# A nanobody against Cu-Zn superoxide dismutase

Target, Cu-Zn superoxide dismutase: MKCKIIAAIAMLTAASCGYAAEQEVPMNLVSADGKEVSIGKITIQETPYGLLFTPALHSLSEGIHGFHVHEKGNCAPALKDGKPVAALSAGGHFDPKNTGKHLGPWSPDGHLGDLPALFVTHDGKANYPVLAPRLNSLKEIKGRSLMLHAGGDNHHDHPEPLGGGGARMACGIIQ

Starting nanobody: QVQLVESGGGLVQPGRSLRLSCAASGYTFGFDYQAWYRQAPGKQRELVASILDDKDISYADSVKGRFTISRDNGKNTVYLQMNSLKPEDTAVYYCNVNFDVYWGQGTQVTVSS

Computed backbone of the complex, before any changes:
Amino acid sequence: MKCKIIAAIAMLTAASCGYAAEQEVPMNLVSADGKEVSIGKITIQETPYGLLFTPALHSLSEGIHGFHVHEKGNCAPALKDGKPVAALSAGGHFDPKNTGKHLGPWSPDGHLGDLPALFVTHDGKANYPVLAPRLNSLKEIKGRSLMLHAGGDNHHDHPEPLGGGGARMACGIIQ
Amino acid sequence: QVQLVESGGGLVQPGRSLRLSCAASGYTFGFDYQAWYRQAPGKQRELVASILDDKDISYADSVKGRFTISRDNGKNTVYLQMNSLKPEDTAVYYCNVNFDVYWGQGTQVTVSS
């Protein structure tokens, strides 16, 4: 019975260690000149059903906003056609299989970083969690960024590219 | 399509007041980030006043006590009340909504005798 007791303690300590089970991501409004304003955080939790993203954000516009993992953990602006663009240093949507398609959180044929959109309530807050079923471990997205877009997300590249999210509104680094 | 339109600028003498308004079409103001910026000739655009999370209001040091930002969600409008105007307040004033996402075209304020 010593092995079962040791295994139970080890399993309990391993399960209770919570090493990659939960992570907080501070979120900032971003600008083309590199200024940032803190608006809260998103907590990411590992679950048997995928990664759960629980926002605690404020000072956002009401409605549905495109929400994605971006390739690089860098929220700085970068130049596009000689003009600075907010959070362009984050790169594109996380796409490790190089699918080149924006097909939402369920399709295996599109960006792995395409998450369910976040809902901002009338008071400018986002508190409602979303689940990304194709992401299973925080290790998959470590060193990347979370991006919230000014527009929504129809989980398709038509009629607008990348679901119609448009401008990069808020960004946080997943450390 | 979102459009922000500033109004209330003009030429005034030092010590007088102006009230700037920013009205939106295609966008409903709420509790998102709202601000006024200004840019004098040859200078960088600078923050004048902002509202964050409805209760977190900030002012540039140069305008504290003279300027007041407010919003009226019923009229879909954000305001800048500018009292005790000085020549150094001369600039183009820009409405800014949703942080860096939406900008107005600006309204000129000139403080000169």

The site combines strands and loops. The binder's CDR3 lies over target L29–A32, K35–V37 and A150, while CDR1 and CDR2 approach target H58–S61 and D123. Numbering is sequential along each chain, not by an antibody scheme. All structures and binding outcomes here are computed predictions, not measurements.

## D32N, L52Y

Against the target, the D32N/L52Y form is predicted to perform far worse than the running best, initially the starting design. Binder D32 originally touches target L60, and binder L52 meets target V37, H58 and S59. Tyrosine may crowd that spot, but the variant has no reliable placement to inspect.

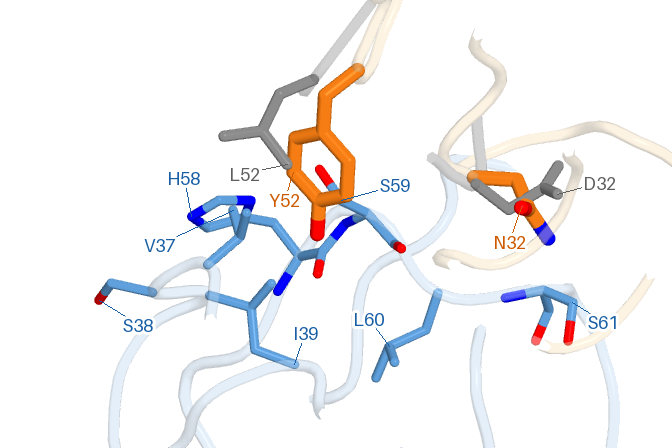
L52Y and D32N overlaid on the earlier pose near target V37 and H58–S61, with old side chains gray, new ones orange and target residues blue. Here and below, any dashes link polar atoms that lie close in one sampled model; the discussion ignores those that don't recur across predictions.

## Y33G, L52I, D53Q, D100N

The affinity forecast for Y33G/L52I/D53Q/D100N is a steep decline. Glycine removes the ring lying against target L29, and the substitutions at 53 and 100 alter residues that hydrogen-bond to target S59 and A32. The pose becomes uncertain, and the cause cannot be singled out.

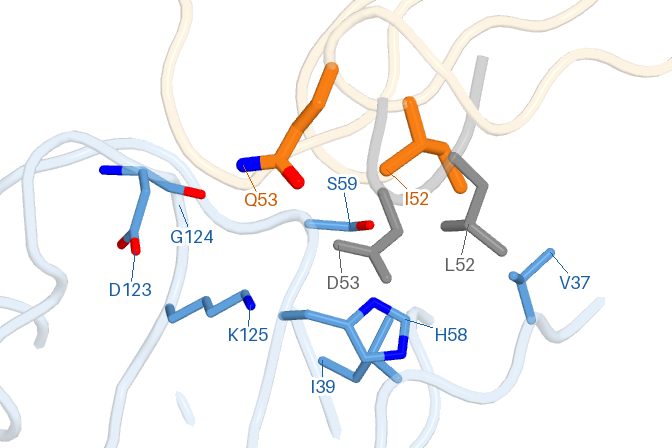
L52I and D53Q overlaid on the earlier pose near target V37, H58 and S59.

## F99L

As I read the prediction, F99L is a loss for binding. Binder F99 spreads across target L29, V30, S31, K35, E36 and V37, and leucine yields no trustworthy pose. In this background, the smaller side chain may cover too little to anchor the loop.

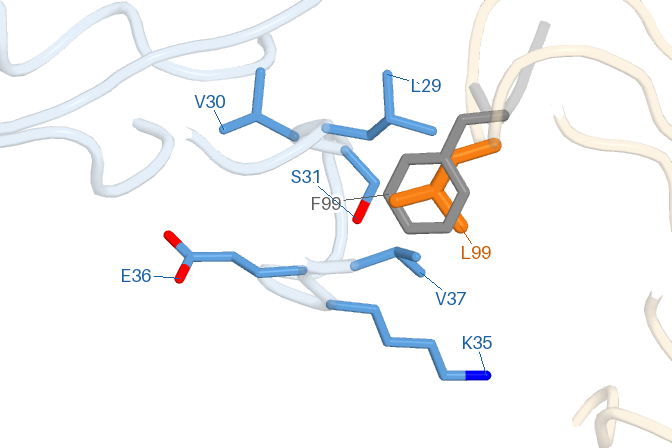
F99L beside target L29–S31 and K35–V37.

## D53S

The D53S form is predicted to outperform the running best. Binder D53 touches target H58 and bonds through its backbone to target S59. Serine keeps that bond and adds hydrogen bonds to the backbone and side chain of S59, plausibly because its short hydroxyl group both donates and accepts. D53S carries forward.

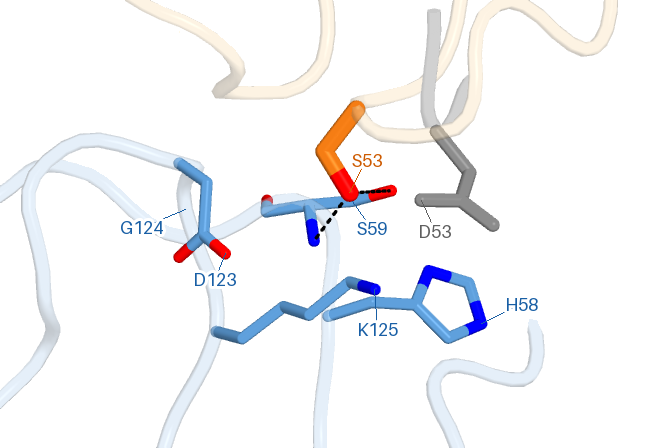
D53S beside target H58 and S59.

## T28N, D32A, N98L, F99L

For T28N/D32A/N98L/F99L, computed affinity improves, and all four substitutions carry forward. Binder N98 only grazes target S61 and M169, whereas leucine settles against the hydrophobic L60 and M169. Binder A32 keeps contact with target L60 and S61 without a charge, binder L99 covers the old patch except K35, and binder N28 makes no lasting contact.

Elsewhere, binder Y27 gains a hydrogen bond to the target E62 backbone, binder F29 reaches target S61, and binder Y33 reaches target V37. The new surroundings may offset the cost of F99L alone.

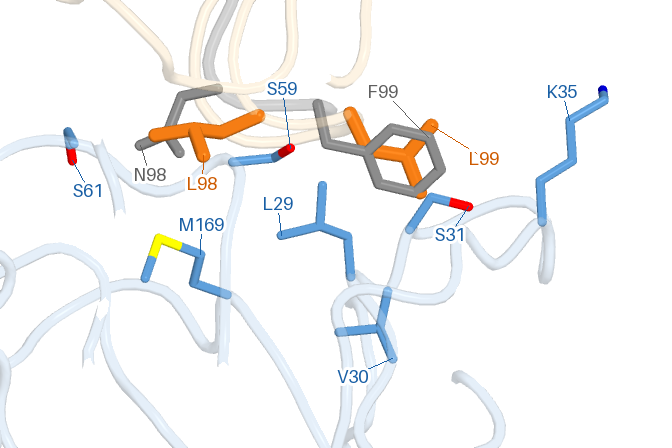
F99L and N98L near target L29–S31, S61 and M169.

## F31T, A32S, S53N, L98V

I read F31T/A32S/S53N/L98V as a large predicted loss. The substitutions remove the ring beside target D123, shorten the side chain reaching target L60 and M169, and alter positions 32 and 53, the latter only brushing target S59 in the running best. Reduced hydrophobic cover may matter, but no dependable pose emerges.

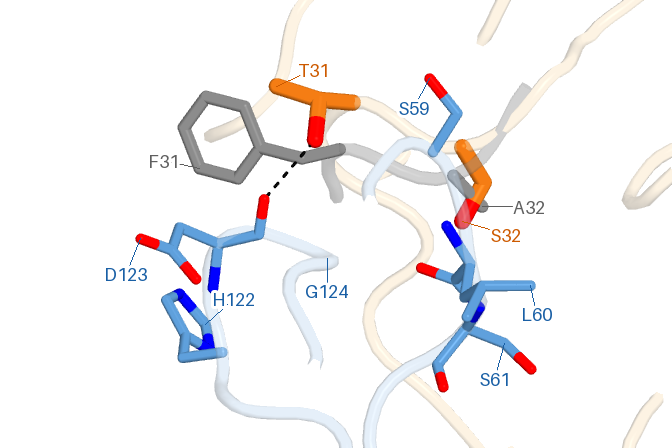
F31T and A32S near target L60, S61 and D123.

## F31Q, L52S, L98V, D100L

The F31Q/L52S/L98V/D100L form fares far worse than the running best in the prediction, and its placement is unresolved. Binder L52 has little contact left to lose. However, positions 31 and 98 again give up hydrophobic bulk, and leucine's side chain cannot replace binder D100's hydrogen bond to the target A32 backbone.

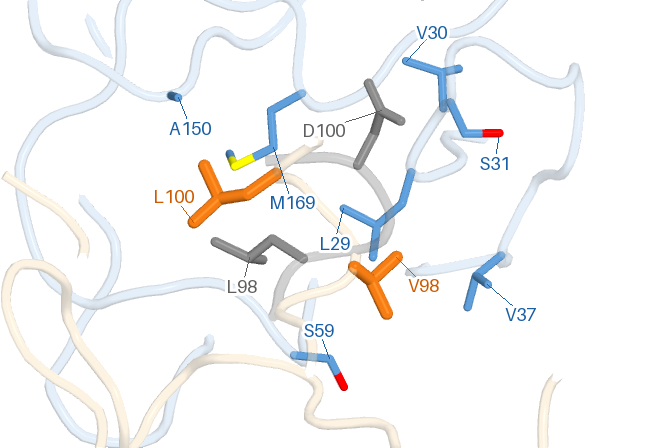
L98V and D100L overlaid on the earlier pose near target S31, A150 and M169.

## F31N, L99Q

Expected affinity with F31N/L99Q falls sharply. Binder N31 stays against target D123 and bonds to the target H122 backbone. Binder Q99 bonds to the target K35 backbone but leaves V30, E36 and V37, while binder A32 loses target S61. The new hydrogen bonds apparently fail to repay the lost packing.

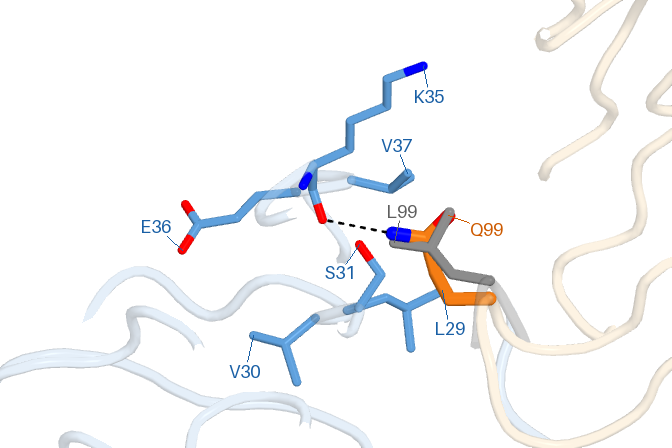
L99Q beside target L29–S31 and K35–V37.

## F31Y

To my eye, F31Y is a non-event for predicted binding. Either ring rests against target D123, and the added hydroxyl finds no new partner. The running best keeps phenylalanine.

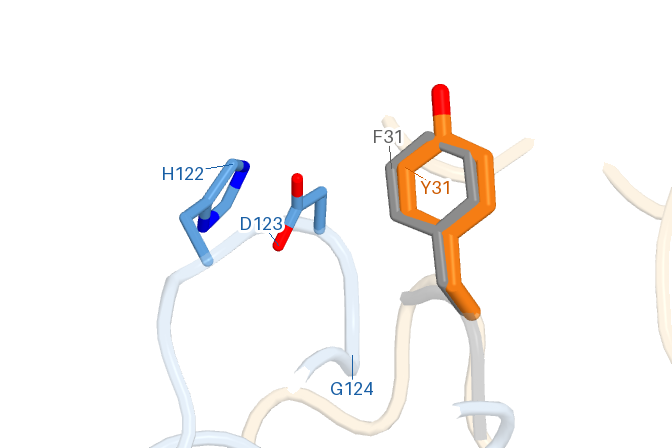
F31Y beside target H122, D123 and G124.

## F29L, F31Y, I57T, L99G

The F29L/F31Y/I57T/L99G form is modelled as binding less well than the running best. Glycine only skims target L29 and V30, leaving the patch largely bare. Binder residue 29 loses target S61, binder Y27 its bond to target E62, and binder A32 its contact with target L60. Position 31 still meets target D123, and 57 stays clear. L99G is a likely contributor, though it is not isolated.

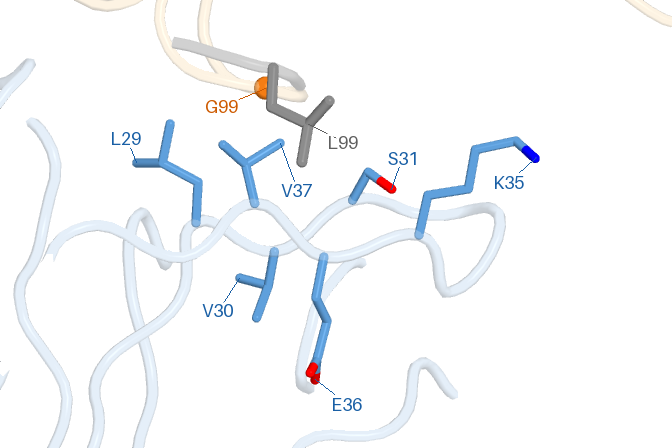
L99G beside target L29–S31 and K35–V37.

## F29L, K55G

The affinity prediction for F29L/K55G is an improvement, and both carry forward. Binder residue 29 gives up target S61, and position 55 has no lasting contact before or after. Binder Y27's bond to target E62 and binder A32's contact with target L60 also disappear. These contacts do not explain the gain.

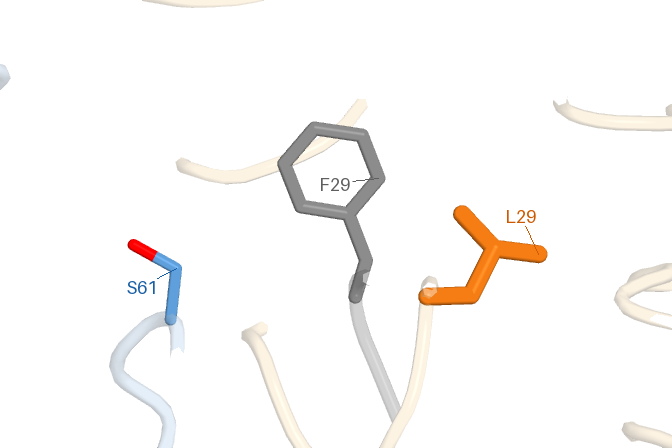
F29L near target S61.

## F31Y, Y33F, L99T, D100T

My reading of F31Y/Y33F/L99T/D100T is a heavy predicted loss. The new rings keep their contacts, including binder residue 33's backbone bond with target S59. Binder T99 bonds to the target V30 backbone but otherwise retains only L29. Binder T100 abandons target S31 and A32 for the target R168 backbone. The damage therefore seems to lie in CDR3.

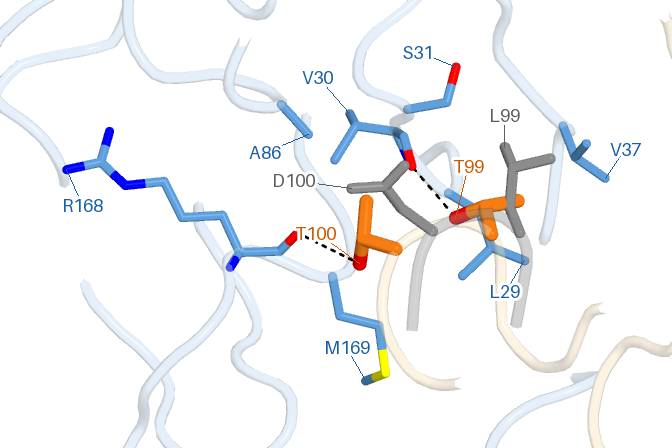
L99T and D100T near target L29–S31, V37 and R168.

## Y27D, A32I, S53R, D100M

The Y27D/A32I/S53R/D100M form is expected to trail the running best badly. Binder Y27 and A32 sit against target S61, while binder S53 and D100 supply hydrogen bonds to target S59 and A32. Larger side chains could disrupt these close approaches, though the pose is too uncertain to tell.

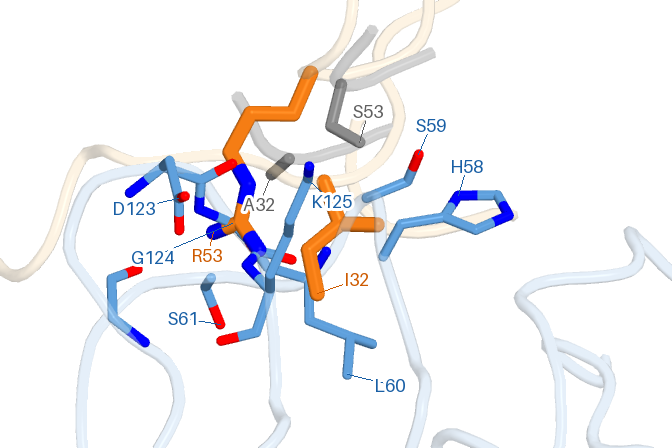
S53R and A32I overlaid on the earlier pose near target H58–S61 and D123.

## F31R, A32I, Y33V, S53H

With F31R/A32I/Y33V/S53H, modelled affinity drops steeply and no credible pose forms. Arginine might seem a good partner for target D123, but it does not rescue this combination. The variant also removes the ring over target L29 and V37 and adds bulk beside target S59 and S61.

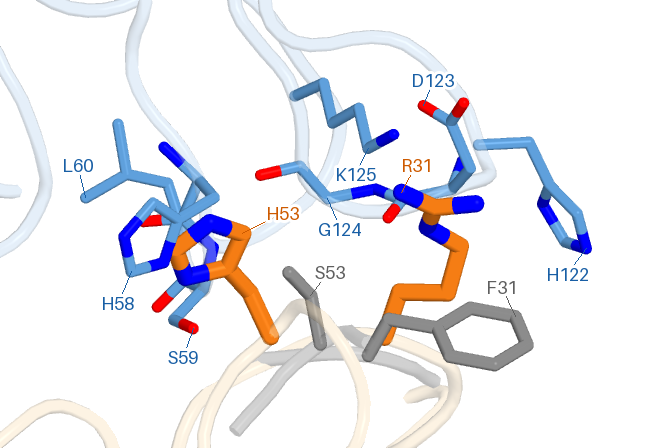
S53H and F31R overlaid on the earlier pose near target S59, H122 and D123.

## L99T

I take L99T to be a large loss for predicted binding. Threonine keeps target L29 and V37 and bonds to the V30 backbone, but loses S31 and E36. Neighbouring binder L98 also leaves target L60. This isolated change suggests that position 99 needs hydrophobic reach more than a hydrogen bond.

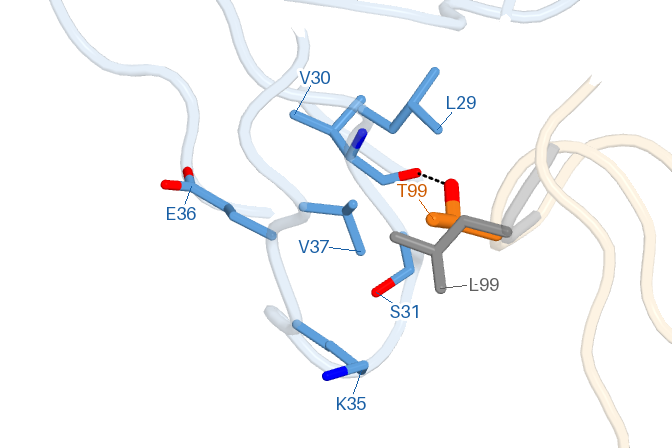
L99T beside target L29–S31 and K35–V37.

## Y27L, S53F, L98F, L99N

In the prediction, the Y27L/S53F/L98F/L99N form performs far below the running best, without a settled pose. Asparagine puts a polar group by target L29 and V37, and position 53 loses the hydroxyl facing target S59. The effects of changing 27, beside target S61, and 98, beside target L60 and M169, cannot be separated out.

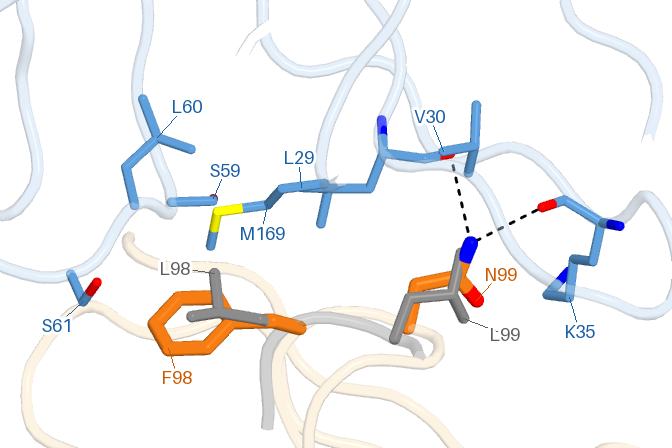
L99N and L98F near target L29, V30, L60 and M169.

## G30S, F31Y, Q34K, I57T

Computed affinity for G30S/F31Y/Q34K/I57T rises, and all four carry forward. Binder Y31 now meets target H122 as well as D123. Binder Y27 regains its bond to the target E62 backbone, and binder N28 bonds to E62 too. Positions 30, 34 and 57 make no lasting contact. Since F31Y alone was neutral earlier, the combination may act by repositioning CDR1.

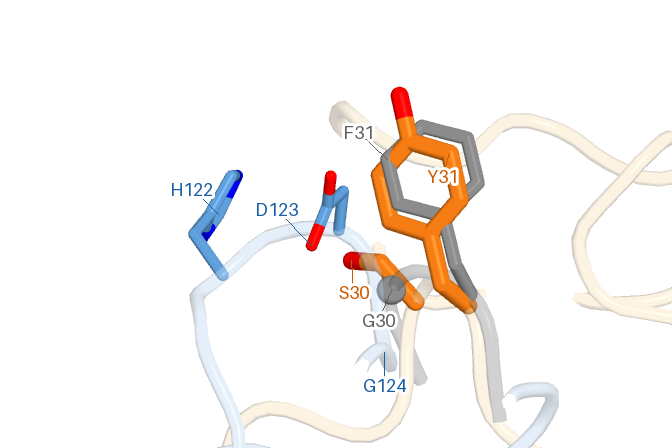
F31Y and G30S near target H122, D123 and G124.

## A32Y, L52I, S53V, L98V

I see A32Y/L52I/S53V/L98V as a major predicted loss. Tyrosine may not fit where alanine meets target S61, valine at 53 lacks the hydroxyl for target S59, and valine at 98 has less reach toward target L60 and M169. Binder L52 has only glancing contacts to lose. Without a reliable pose, these remain inferences.

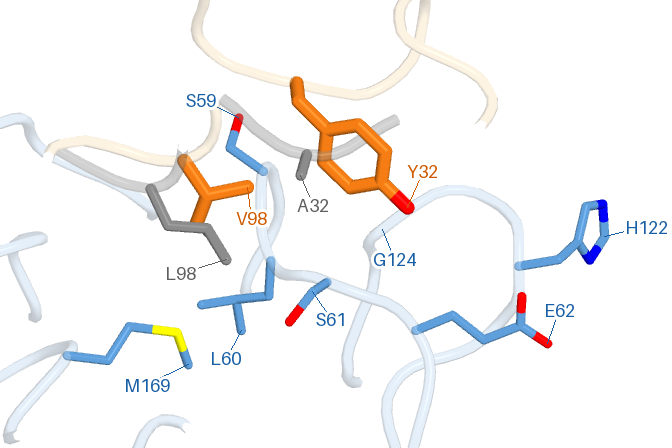
A32Y and L98V near target L60, S61 and M169.

## The resulting design

The best design overall carries T28N, F29L, G30S, F31Y, D32A, Q34K, D53S, K55G, I57T, N98L and F99L. It is predicted to bind far better than the start, with a confidently modelled interface.

Final nanobody: QVQLVESGGGLVQPGRSLRLSCAASGYNLSYAYKAWYRQAPGKQRELVASILSDGDTSYADSVKGRFTISRDNGKNTVYLQMNSLKPEDTAVYYCNVLLDVYWGQGTQVTVSS

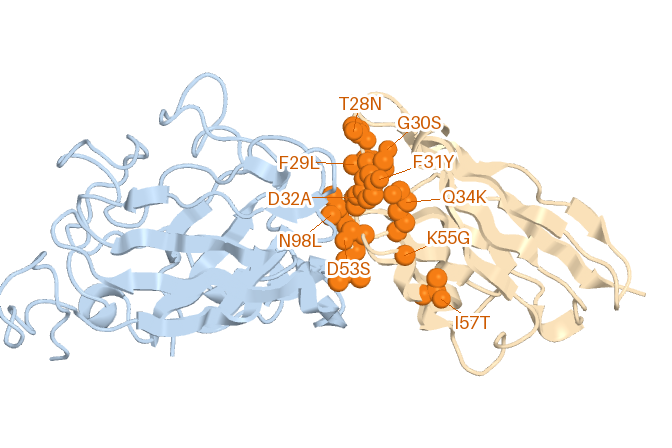
The final complex, with the target pale blue, the binder pale orange and side chains that differ from the start as orange spheres.

## What this target wants

The predictions favor a hydrophobic centre in CDR3: leucine at binder 98 against target L60 and M169, and a sizeable nonpolar residue at 99 over target L29 and V37. Leucine serves at 99 in the improved background, although phenylalanine does better in the original one. Alongside them, binder D100 bonds to the target A32 backbone and binder V101 meets target A150 and M169.

Around that centre, they favor serine at binder 53 for hydrogen bonding with target S59, and alanine at 32 beside target S61. Aromatic rings suit 27, 31 and 33, facing target S61, H122/D123 and L29/V37 respectively. Binder N28 adds hydrogen bonds to target E62 and H122.

The clearest thing to avoid is a small or polar residue at 99, even one that gains a hydrogen bond. Bulk at 32 or 53, valine at 98, loss of the ring at 27, 31 or 33, and replacement of D100 also accompany poor predictions, but only in combinations, so those cautions are less certain.